Researcher: The target is a bacterial ACT domain-containing protein: MNKNILIVSIKHRNRTAGLFQKSLTKWGCLIKTRIGIHDAVLDKCSDRGLIILELVGKKQDALKMYSEIRKIKDLKVKLVSIS

The starting antibody Fv, with its heavy (HC) and light (LC) chains each numbered sequentially, is: VH: QVQLVQSGAEVKKPGSSVKVSCKASGGGLYDYPVGWVRQAPGQGLEWVGSVFSSVGLFNYARKFQGRVTITADKSSNIAYMELTSLRFEDTAVYYCARGALSSLSPNITEFIDFLAVWGQGTTVTVSS VL: QSALTQPPSASGSPGQSVTISCTGTYNNEDYRLEVSWYQQHAGKVPKLMIFEDDERPSGVPDRFSGSKSGNTASLTVSGLQAEDEADYYCSSEGDGALSYVFGGGTKLTVL

Co-folded model of the target and the binder:
């Protein structure tokens, strides 16, 4: 079974949260697992972040989701497939 | 190393159809994104359409919707672009190009959305 | 992206640097430009020079570099050589998966 994984790097997490969260809600049925990782410096959360999304379903839907979210400002997105 | 070889030049009348082929060697087409880009004489590059056959995904530029069909055949390792209802302005060199998947290991690949390998081009001339 | 705008021409002398711009149009400021650059010598097929704004494929000299600021991407050719004379096209993903948009092209002349 192939697994499709989106790796999302966020440069300005606080500024991009609206569009990104809207996209995650839209594609919510494809998302099996969501893991958020951010740079913690001292006792404050960084404005930078890393999100791992384990997807289910067809690869064509993963590619459509990839195409949509990679267009959002301050995001860098990679689509990786594991078989 | 993947190489793409396209079919020969075509001279067609307005209203007819053309089917251009693109055969890969040293790598596959069916499991990769394949795009078609044209260039009219003295003009820039214009995207026509793309297919990712193993995934069942395709997309055509709006100006070609209804006139273009892009396919790839796994067994022959050939991609095709068929353009119907030809017009004088369809005179161009038509390129096939294959996208890339970066293989990190035998079981792990990364999708990369660009046109890495290009065929030599096929000149299609629409003349009465 | 619905359109990419490039200057129609650029020029420089051997050894100098030349920068070619590529400006995109967004529906709103919440979207980003990401480009690839292609080189095409007269009568030849296009060749990928830069992808993901600033990444070079293997075999492309490091005197070709890409950058981006806001909605404008740039290709810089340093140490200009006669063989760099060609047309250069920027490209980005269009509306939807597997779609592409090309700029109008820039003819680079080496003086």
């Amino acid at each position: 079974m192939n697994k499709n994984i989106l790796i999302v790097s966020i440069k300005h997490r606080n500024r991009t949260a609206g569009l990104f969260q809207k996209s995650l809600t839209k594609w919510g049925c494809l998302i099996k697992t969501r893991i958020g990782i951010h740079d913690a410096v001292l006792d404050k959360c960084s404005d930078r972040g890393l999100i791992i999304l384990e997807l289910v379903g067809k690869k064509q839907d993963a590619l459509k989701m990839y195409s949509e979210i990679r267009k959002i400002k301050d995001l860098k997105v990679k689509l990786v497939s594991i078989s | 190393q993947v190489q793409l070889v396209q079919s020969g030049a075509e001279v067609k009348k307005p209203g007819s159809s053309v089917k251009v082929s693109c055969k890969a060697s040293g790598g596959g087409l069916y499991d990769y994104p394949v795009g078609w880009v044209r260039q009219a004489p003295g003009q820039g590059l214009e995207w026509v359409g793309s297919v990712f056959s193993s995934v069942g995904l395709f997309n055509y530029a709006r100006k070609f919707q209804g006139r273009v069909t892009i396919t790839a055949d796994k067994s022959s390792n050939i991609a095709y672009m068929e353009l119907t209802s030809l017009r004088f302005e369809d005179t161009a060199v038509y390129y096939c190009a294959r996208g890339a998947l970066s293989s990190l290991s035998p079981n792990i690949t990364e999708f990369i959305d660009f046109l890495a390998v290009w065929g030599q081009g096929t000149t299609v001339t629409v003349s009465s | 992206q619905s359109a990419l705008t490039q200057p129609p021409s650029a020029s420089g002398s051997p050894g100098q640097s030349v920068t070619i711009s590529c400006t995109g149009t967004y529906n709103n400021e919440d979207y980003r430009l990401e480009v690839s650059w292609y080189q095409q010598h007269a009568g030849k097929v296009p060749k990928l020079m830069i992808f993901e704004d600033d990444e070079r494929p293997s075999g492309v000299p490091d005197r070709f570099s890409g950058s981006k600021s806001g909605n404008t991407a740039s290709l810089t050719v340093s140490g200009l050589q006669a063989e760099d004379e060609a047309d250069y096209y920027c490209s980005s993903e269009g509306d939807g998966a597997l779609s592409y948009v090309f700029g109008g092209g820039t003819k680079l002349t080496v003086l």

Modeller: All structures and binding outcomes here are computed predictions, not measurements.

Researcher: The first round is HC Glu110Asp, in CDR-H3, where the glutamate forms a salt bridge with target Lys78. Which way does affinity move?

Modeller: Sharply downward in the prediction, so the starting design remains our reference. Aspartate keeps the bridge, but HC Asn107 loses its hydrogen bonds to target Ser83, and the HC Thr109 backbone switches from target Ser81 to Leu79. Reaching the lysine with a shorter side chain may pull the loop out of register.

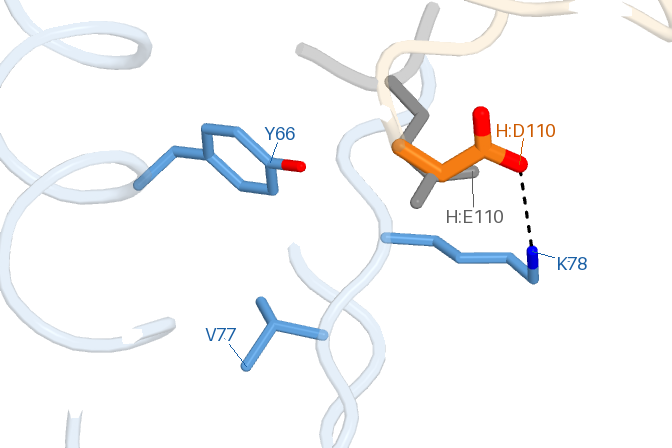
HC Glu110Asp near target Tyr66, Val77 and Lys78, with the old binder laid onto the new pose, the old side chain gray, the new orange and target residues blue. Each close-up shows one of several predicted models, with close polar atoms joined by dashes; the discussion ignores those that don't recur across predictions.

Researcher: Next is HC Asn107Tyr/LC Arg32Pro. The asparagine bonds to target Ser83; the arginine, in CDR-L1, bonds to the backbone of target Arg70 and Lys71 and lies along Lys71 to Lys73. Gain, loss or wash?

Modeller: A large predicted loss. No reliable pose emerges. Proline lacks a backbone NH and could disrupt the pairing with the target, but either edit may be responsible.

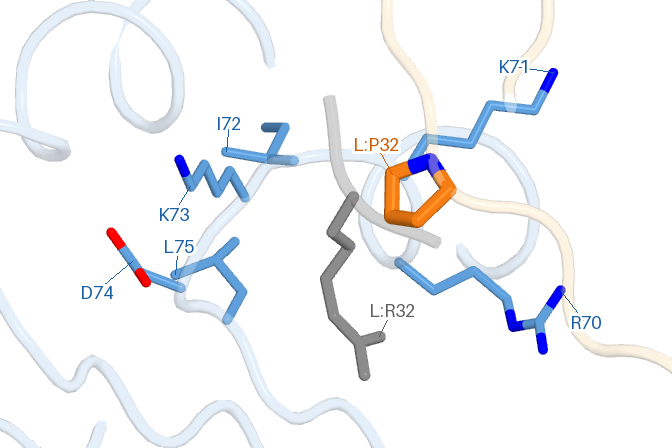
LC Arg32Pro with target residues Arg70 through Leu75.

Researcher: HC Phe111 rests against target Leu63, Tyr66 and Leu79 and pairs with the Leu79 backbone, while LC Tyr31 touches target Lys71. Does HC Phe111Met/LC Tyr31Trp make the binder stick better?

Modeller: No, predicted binding is far worse. The pose is uncertain, so I can only suggest that flexible methionine fills the hydrophobic patch poorly, or that tryptophan crowds CDR-L1.

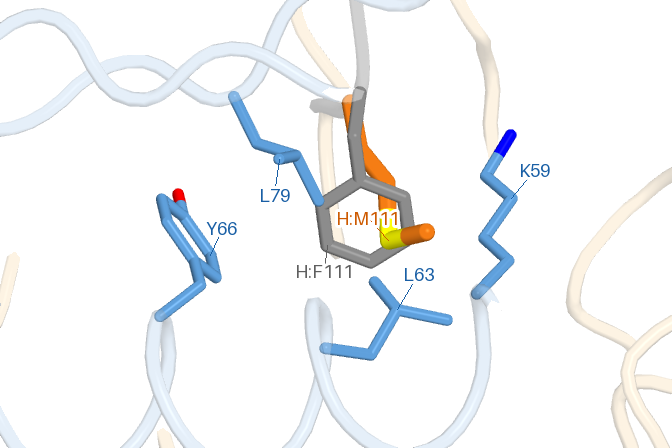
HC Phe111Met laid onto the earlier design's pose, beside target Lys59, Leu63, Tyr66 and Leu79.

Researcher: LC Arg32Gln changes the arginine lying along target Arg70 to Lys73. Does it weaken the interaction?

Modeller: No, the modelled interaction tightens, and this becomes the reference. Glutamine keeps the old contacts and adds hydrogen bonds to the backbone of target Ile72, Asp74 and Leu75. Its neutral amide both donates and accepts, which probably suits this lysine-rich turn better than another positive charge.

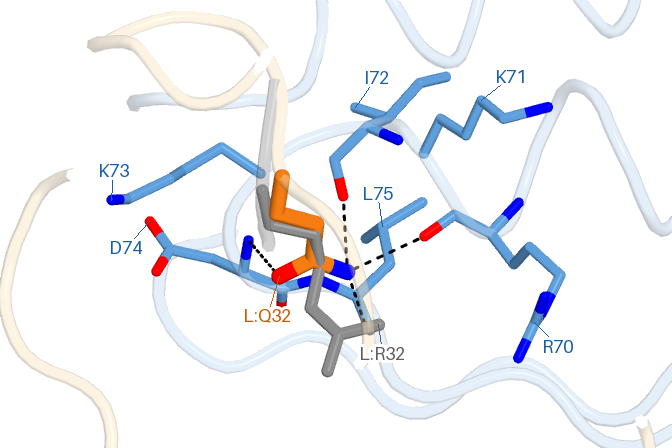
LC Arg32Gln with target residues Arg70 through Leu75.

Researcher: HC Phe52, in CDR-H2, touches target Leu63. LC Glu93, in CDR-L3, bonds to target Ser67 and forms salt bridges with Arg70 and Lys71. Does HC Phe52Asp/LC Glu93Tyr improve, impair or maintain binding?

Modeller: It is predicted to impair it. Aspartate only grazes target Leu63, and tyrosine contacts and hydrogen-bonds to Arg70 but forfeits both bridges. Lost hydrophobic contact and lost charge pairing could each contribute.

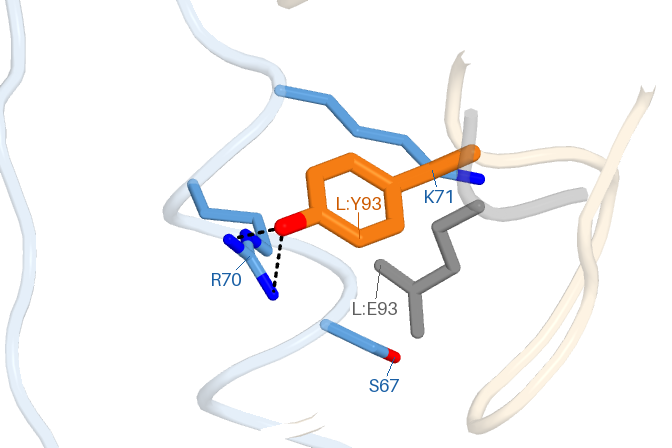
LC Glu93Tyr with target Ser67, Arg70 and Lys71.

Researcher: HC Leu101, in CDR-H3, has no lasting target contact. LC Asp30 touches target Leu19 and pairs with the Lys73 backbone. Where does HC Leu101Trp/LC Asp30Asn shift affinity?

Modeller: Upward, by prediction, and both edits enter the reference. Tryptophan reaches target Lys59, Leu79 and Ser81, while asparagine keeps the aspartate's contacts. HC Asp31 and Tyr32 gain packing on the target helix as HC Val55 and Leu57 lose some. The large ring plausibly fills unused space, though its effect cannot be separated from the asparagine's.

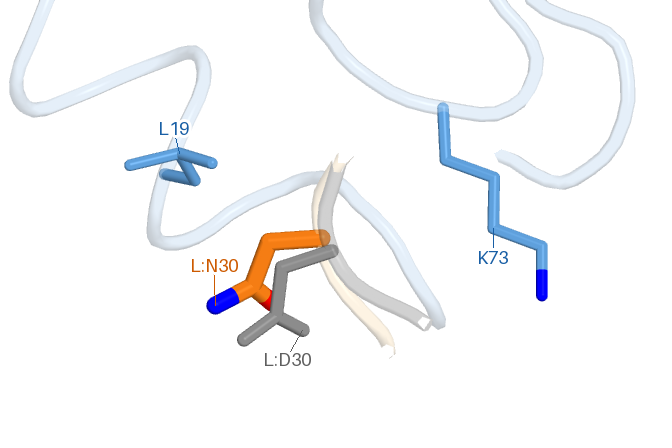
LC Asp30Asn with target Leu19 and Lys73.

Researcher: HC Leu57Tyr replaces a CDR-H2 leucine that now leans on target Lys64. Gain, loss or wash?

Modeller: A computed loss. Tyrosine finds no stable contact, and a salt bridge between LC Glu52 and target Lys76 disappears. The rigid ring may fit less well along the hydrocarbon stem of target Lys64.

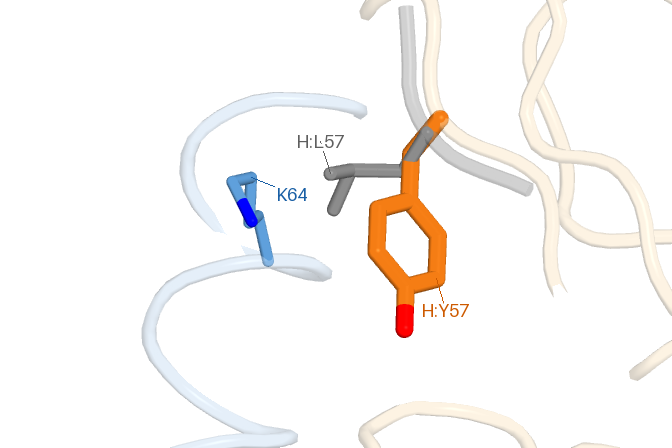
HC Leu57Tyr with target Lys64.

Researcher: HC Ile108 only brushes target Val80, Ser81 and Ile82. Does HC Ile108Arg give a better hold?

Modeller: No, binding is expected to be much worse. There is no dependable pose, and such light contacts do not explain the drop. Isoleucine may support the shape of CDR-H3, or arginine may be repelled by this basic surface.

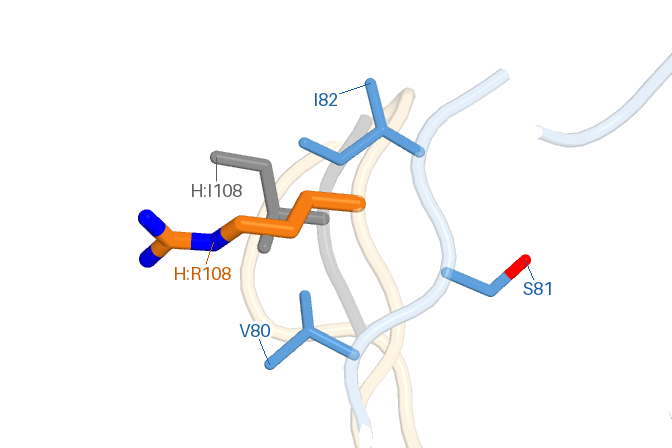
HC Ile108Arg with target Val80, Ser81 and Ile82.

Researcher: HC Tyr32, in CDR-H1, bonds to target Lys59 and touches Leu63. HC Phe114, in CDR-H3, covers target Tyr66, Ser67 and Arg70. Does HC Tyr32Glu/HC Phe114Tyr weaken the interaction?

Modeller: Yes, the predicted interaction weakens. Neither new residue stays in contact. Glutamate apparently cannot replace the ring's packing, even near a lysine, and the added hydroxyl at HC position 114 may be hard to accommodate.

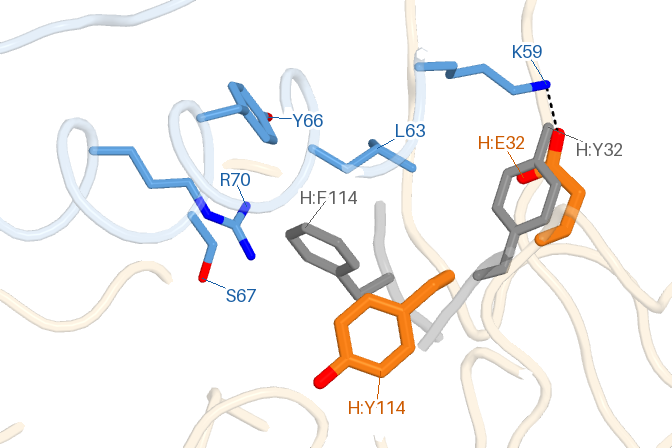
HC Tyr32Glu/HC Phe114Tyr with target Lys59, Leu63, Tyr66, Ser67 and Arg70.

Researcher: HC Thr109 pairs backbone to backbone with target Ser81, and LC Asp95, in CDR-L3, skims target Lys71. What is your estimate for HC Thr109Ser/LC Asp95Tyr?

Modeller: Predicted binding improves, making this the reference. Both positions keep their contacts, so neither directly explains the gain. HC Asp113 picks up packing on target Tyr66 and hydrogen bonds to Ser67 and Arg70, while HC Phe114 leaves target Tyr66 and Ser67. CDR-H3 may be settling differently.

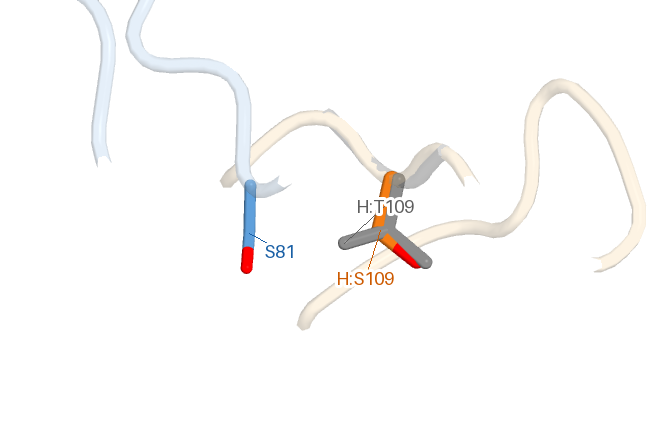
HC Thr109Ser with target Ser81.

Researcher: This round is HC Asn107Gly/LC Glu34Ile. The asparagine makes backbone hydrogen bonds with target Ser83, and the CDR-L1 glutamate forms a salt bridge with target Arg70. Which way does affinity go?

Modeller: Neither way; predicted affinity is about unchanged, and the reference stays. Glycine keeps both bonds, suggesting they need no side chain. Isoleucine packs against target Arg70 in place of the bridge, and HC Phe114 regains contacts as HC Asp113 loses them. These changes may offset one another.

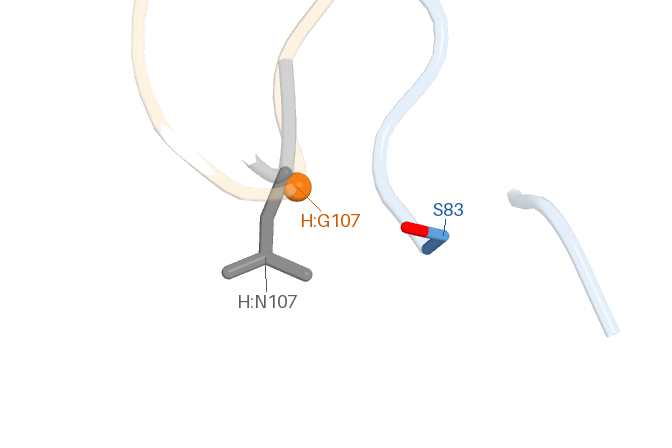
HC Asn107Gly with target Ser83.

Researcher: HC Val55, in CDR-H2, touches target Gln60 and Lys64. HC Asp113 has a salt bridge to target Arg70, plus its contacts with Tyr66 and Ser67. Is HC Val55Ala/HC Asp113Asn a gain, loss or wash?

Modeller: A loss in the model. Alanine touches target Lys59 instead, and asparagine scarcely reaches Tyr66 and Arg70. Removing the charge is a plausible cause, but trimming the valine may also cost something.

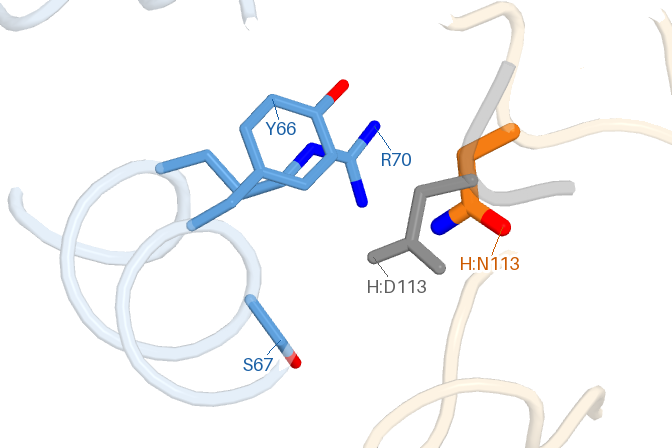
HC Asp113Asn with target Tyr66, Ser67 and Arg70.

Researcher: HC Glu110Asp/HC Phe111Val alters both the partner of target Lys78 and the ring against target Leu63, Tyr66 and Leu79. Does the binder stick better?

Modeller: No, computed binding is far worse. The salt bridge survives and valine still touches target Leu63 and Tyr66, but its packing and backbone bond with Leu79 are gone. HC Glu110Asp is already very damaging alone, so valine's share is unclear.

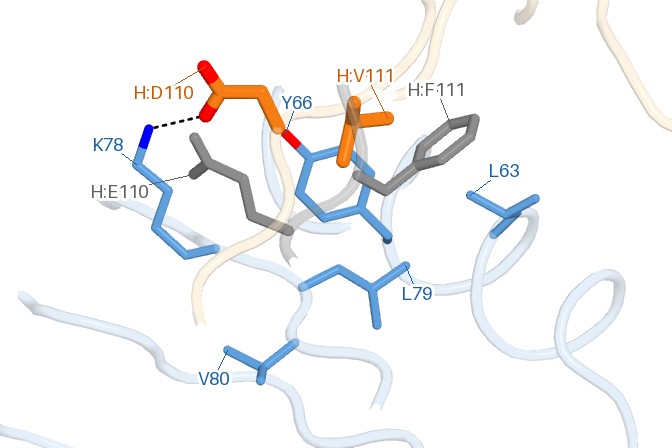
HC Glu110Asp/HC Phe111Val with target Leu63, Tyr66, Lys78, Leu79 and Val80.

Researcher: HC Asp113Gln changes only the aspartate engaging target Tyr66, Ser67 and Arg70. Does that weaken the interaction?

Modeller: Yes, greatly, according to the prediction. Glutamine hardly meets target Arg70, and HC Tyr32 lets go of target Lys59 and Leu63. Since both amides tried here lose the contacts, the site probably favors a short, negatively charged side chain.

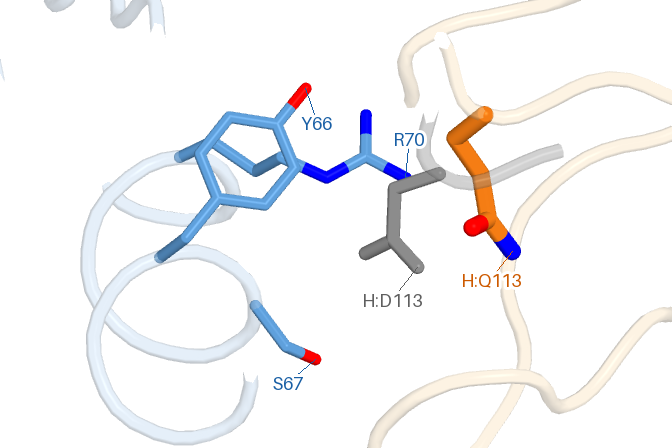
HC Asp113Gln with target Tyr66, Ser67 and Arg70.

Researcher: HC Phe52 now spans target Gln60, Leu63 and Lys64. Does HC Phe52Met improve, impair or maintain binding?

Modeller: It is expected to impair it. Methionine retains only target Gln60. Like aspartate earlier, it fails to cover target Leu63, suggesting that the ring's breadth matters as well as its hydrophobicity.

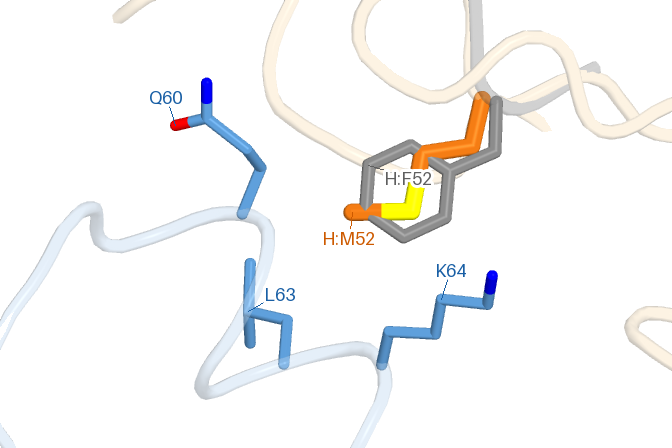
HC Phe52Met with target Gln60, Leu63 and Lys64.

Researcher: HC Asn107 bonds to target Ser83, while LC Ser99, in CDR-L3, has no consistent target contact. In which direction does HC Asn107Gly/LC Ser99Thr move affinity?

Modeller: Neither; modelled affinity is roughly level, so the edits are not kept. Glycine preserves the backbone pairing with target Ser83 but drops the second bond, and threonine remains unengaged. Again the asparagine side chain looks dispensable.

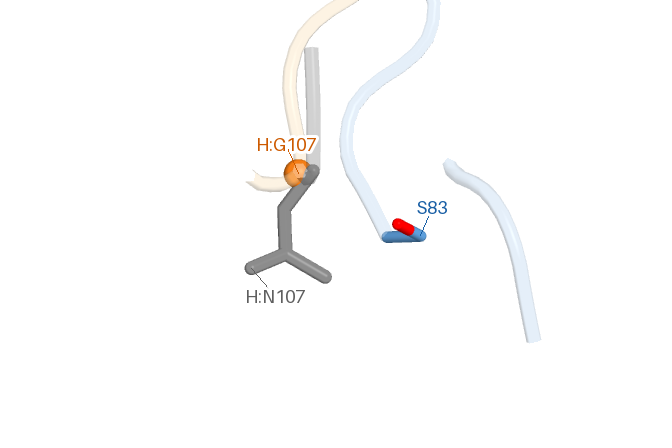
HC Asn107Gly with target Ser83.

Researcher: LC Asn28, in CDR-L1, makes a backbone hydrogen bond to target Lys73. Is LC Asn28Arg a gain, loss or wash?

Modeller: A heavy predicted loss. Arginine holds no contact, and across the interface HC Tyr32 and Leu57 lose target Lys59 and Lys64, respectively. A long cation near the target's lysines may be repelled, shifting the whole binder.

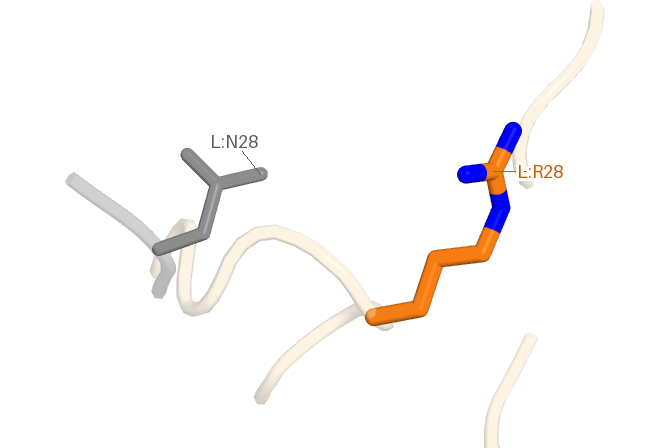
LC Asn28Arg, with the old binder laid onto the new pose.

Researcher: HC Asp31 touches target Gln60, and LC Gln32 bonds along the target backbone between Arg70 and Leu75. Does HC Asp31Asn/LC Gln32Tyr make the binder hold better?

Modeller: No, predicted binding is much worse. Asparagine still touches target Gln60, but tyrosine loses the glutamine's whole network. A ring too bulky for that turn seems the likelier cause, although the edits are not separated.

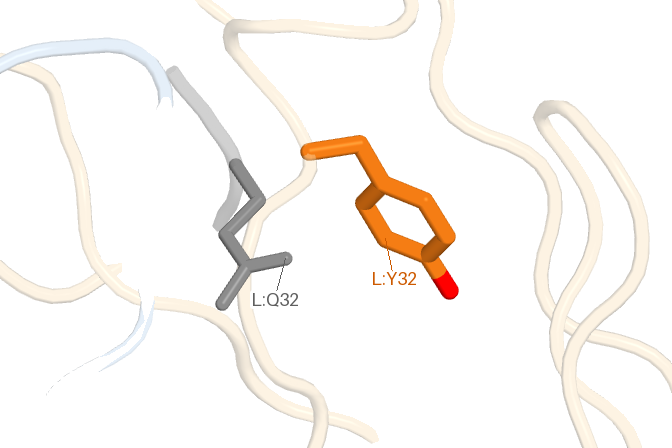
LC Gln32Tyr, with the old binder laid onto the new pose.

Researcher: Which design is best overall?

Modeller: The one carrying HC Leu101Trp/HC Thr109Ser/LC Asp30Asn/LC Arg32Gln/LC Asp95Tyr. It has a confidently modelled interface and is predicted to bind far better than the start: VH: QVQLVQSGAEVKKPGSSVKVSCKASGGGLYDYPVGWVRQAPGQGLEWVGSVFSSVGLFNYARKFQGRVTITADKSSNIAYMELTSLRFEDTAVYYCARGAWSSLSPNISEFIDFLAVWGQGTTVTVSS VL: QSALTQPPSASGSPGQSVTISCTGTYNNENYQLEVSWYQQHAGKVPKLMIFEDDERPSGVPDRFSGSKSGNTASLTVSGLQAEDEADYYCSSEGYGALSYVFGGGTKLTVL

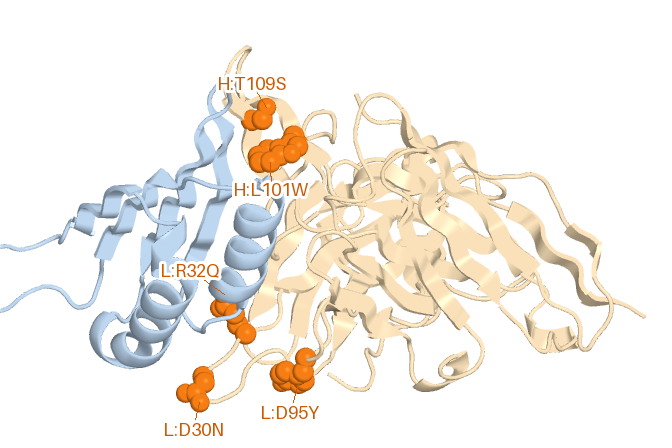
The whole final complex, with the target pale blue, the binder pale orange and side chains that differ from the start as orange spheres.

Researcher: What does this target want from a binder?

Modeller: The predictions favor acids of the proper length facing its basic residues: glutamate at HC 110 for target Lys78, aspartate at HC 113 for target Arg70, and probably glutamate at LC 93 for the same arginine. They also favor backbone recognition, with CDR-H3 paired along target Leu79 to Ser83 and glutamine at LC 32 bonding into the target's Arg70 to Leu75 turn.

Over the target helix and neighboring strand, they favor phenylalanine at HC 52 and leucine at HC 57. The aromatics HC Tyr32, Trp101, Phe111 and Phe114 look useful too, though that evidence comes from paired edits. HC 107 appears to tolerate glycine, and LC 34 isoleucine.

They disfavor arginine at HC 108, LC 28 or LC 32, shortening HC Glu110, neutralizing HC Asp113, and probably proline or a bulky ring at LC 32.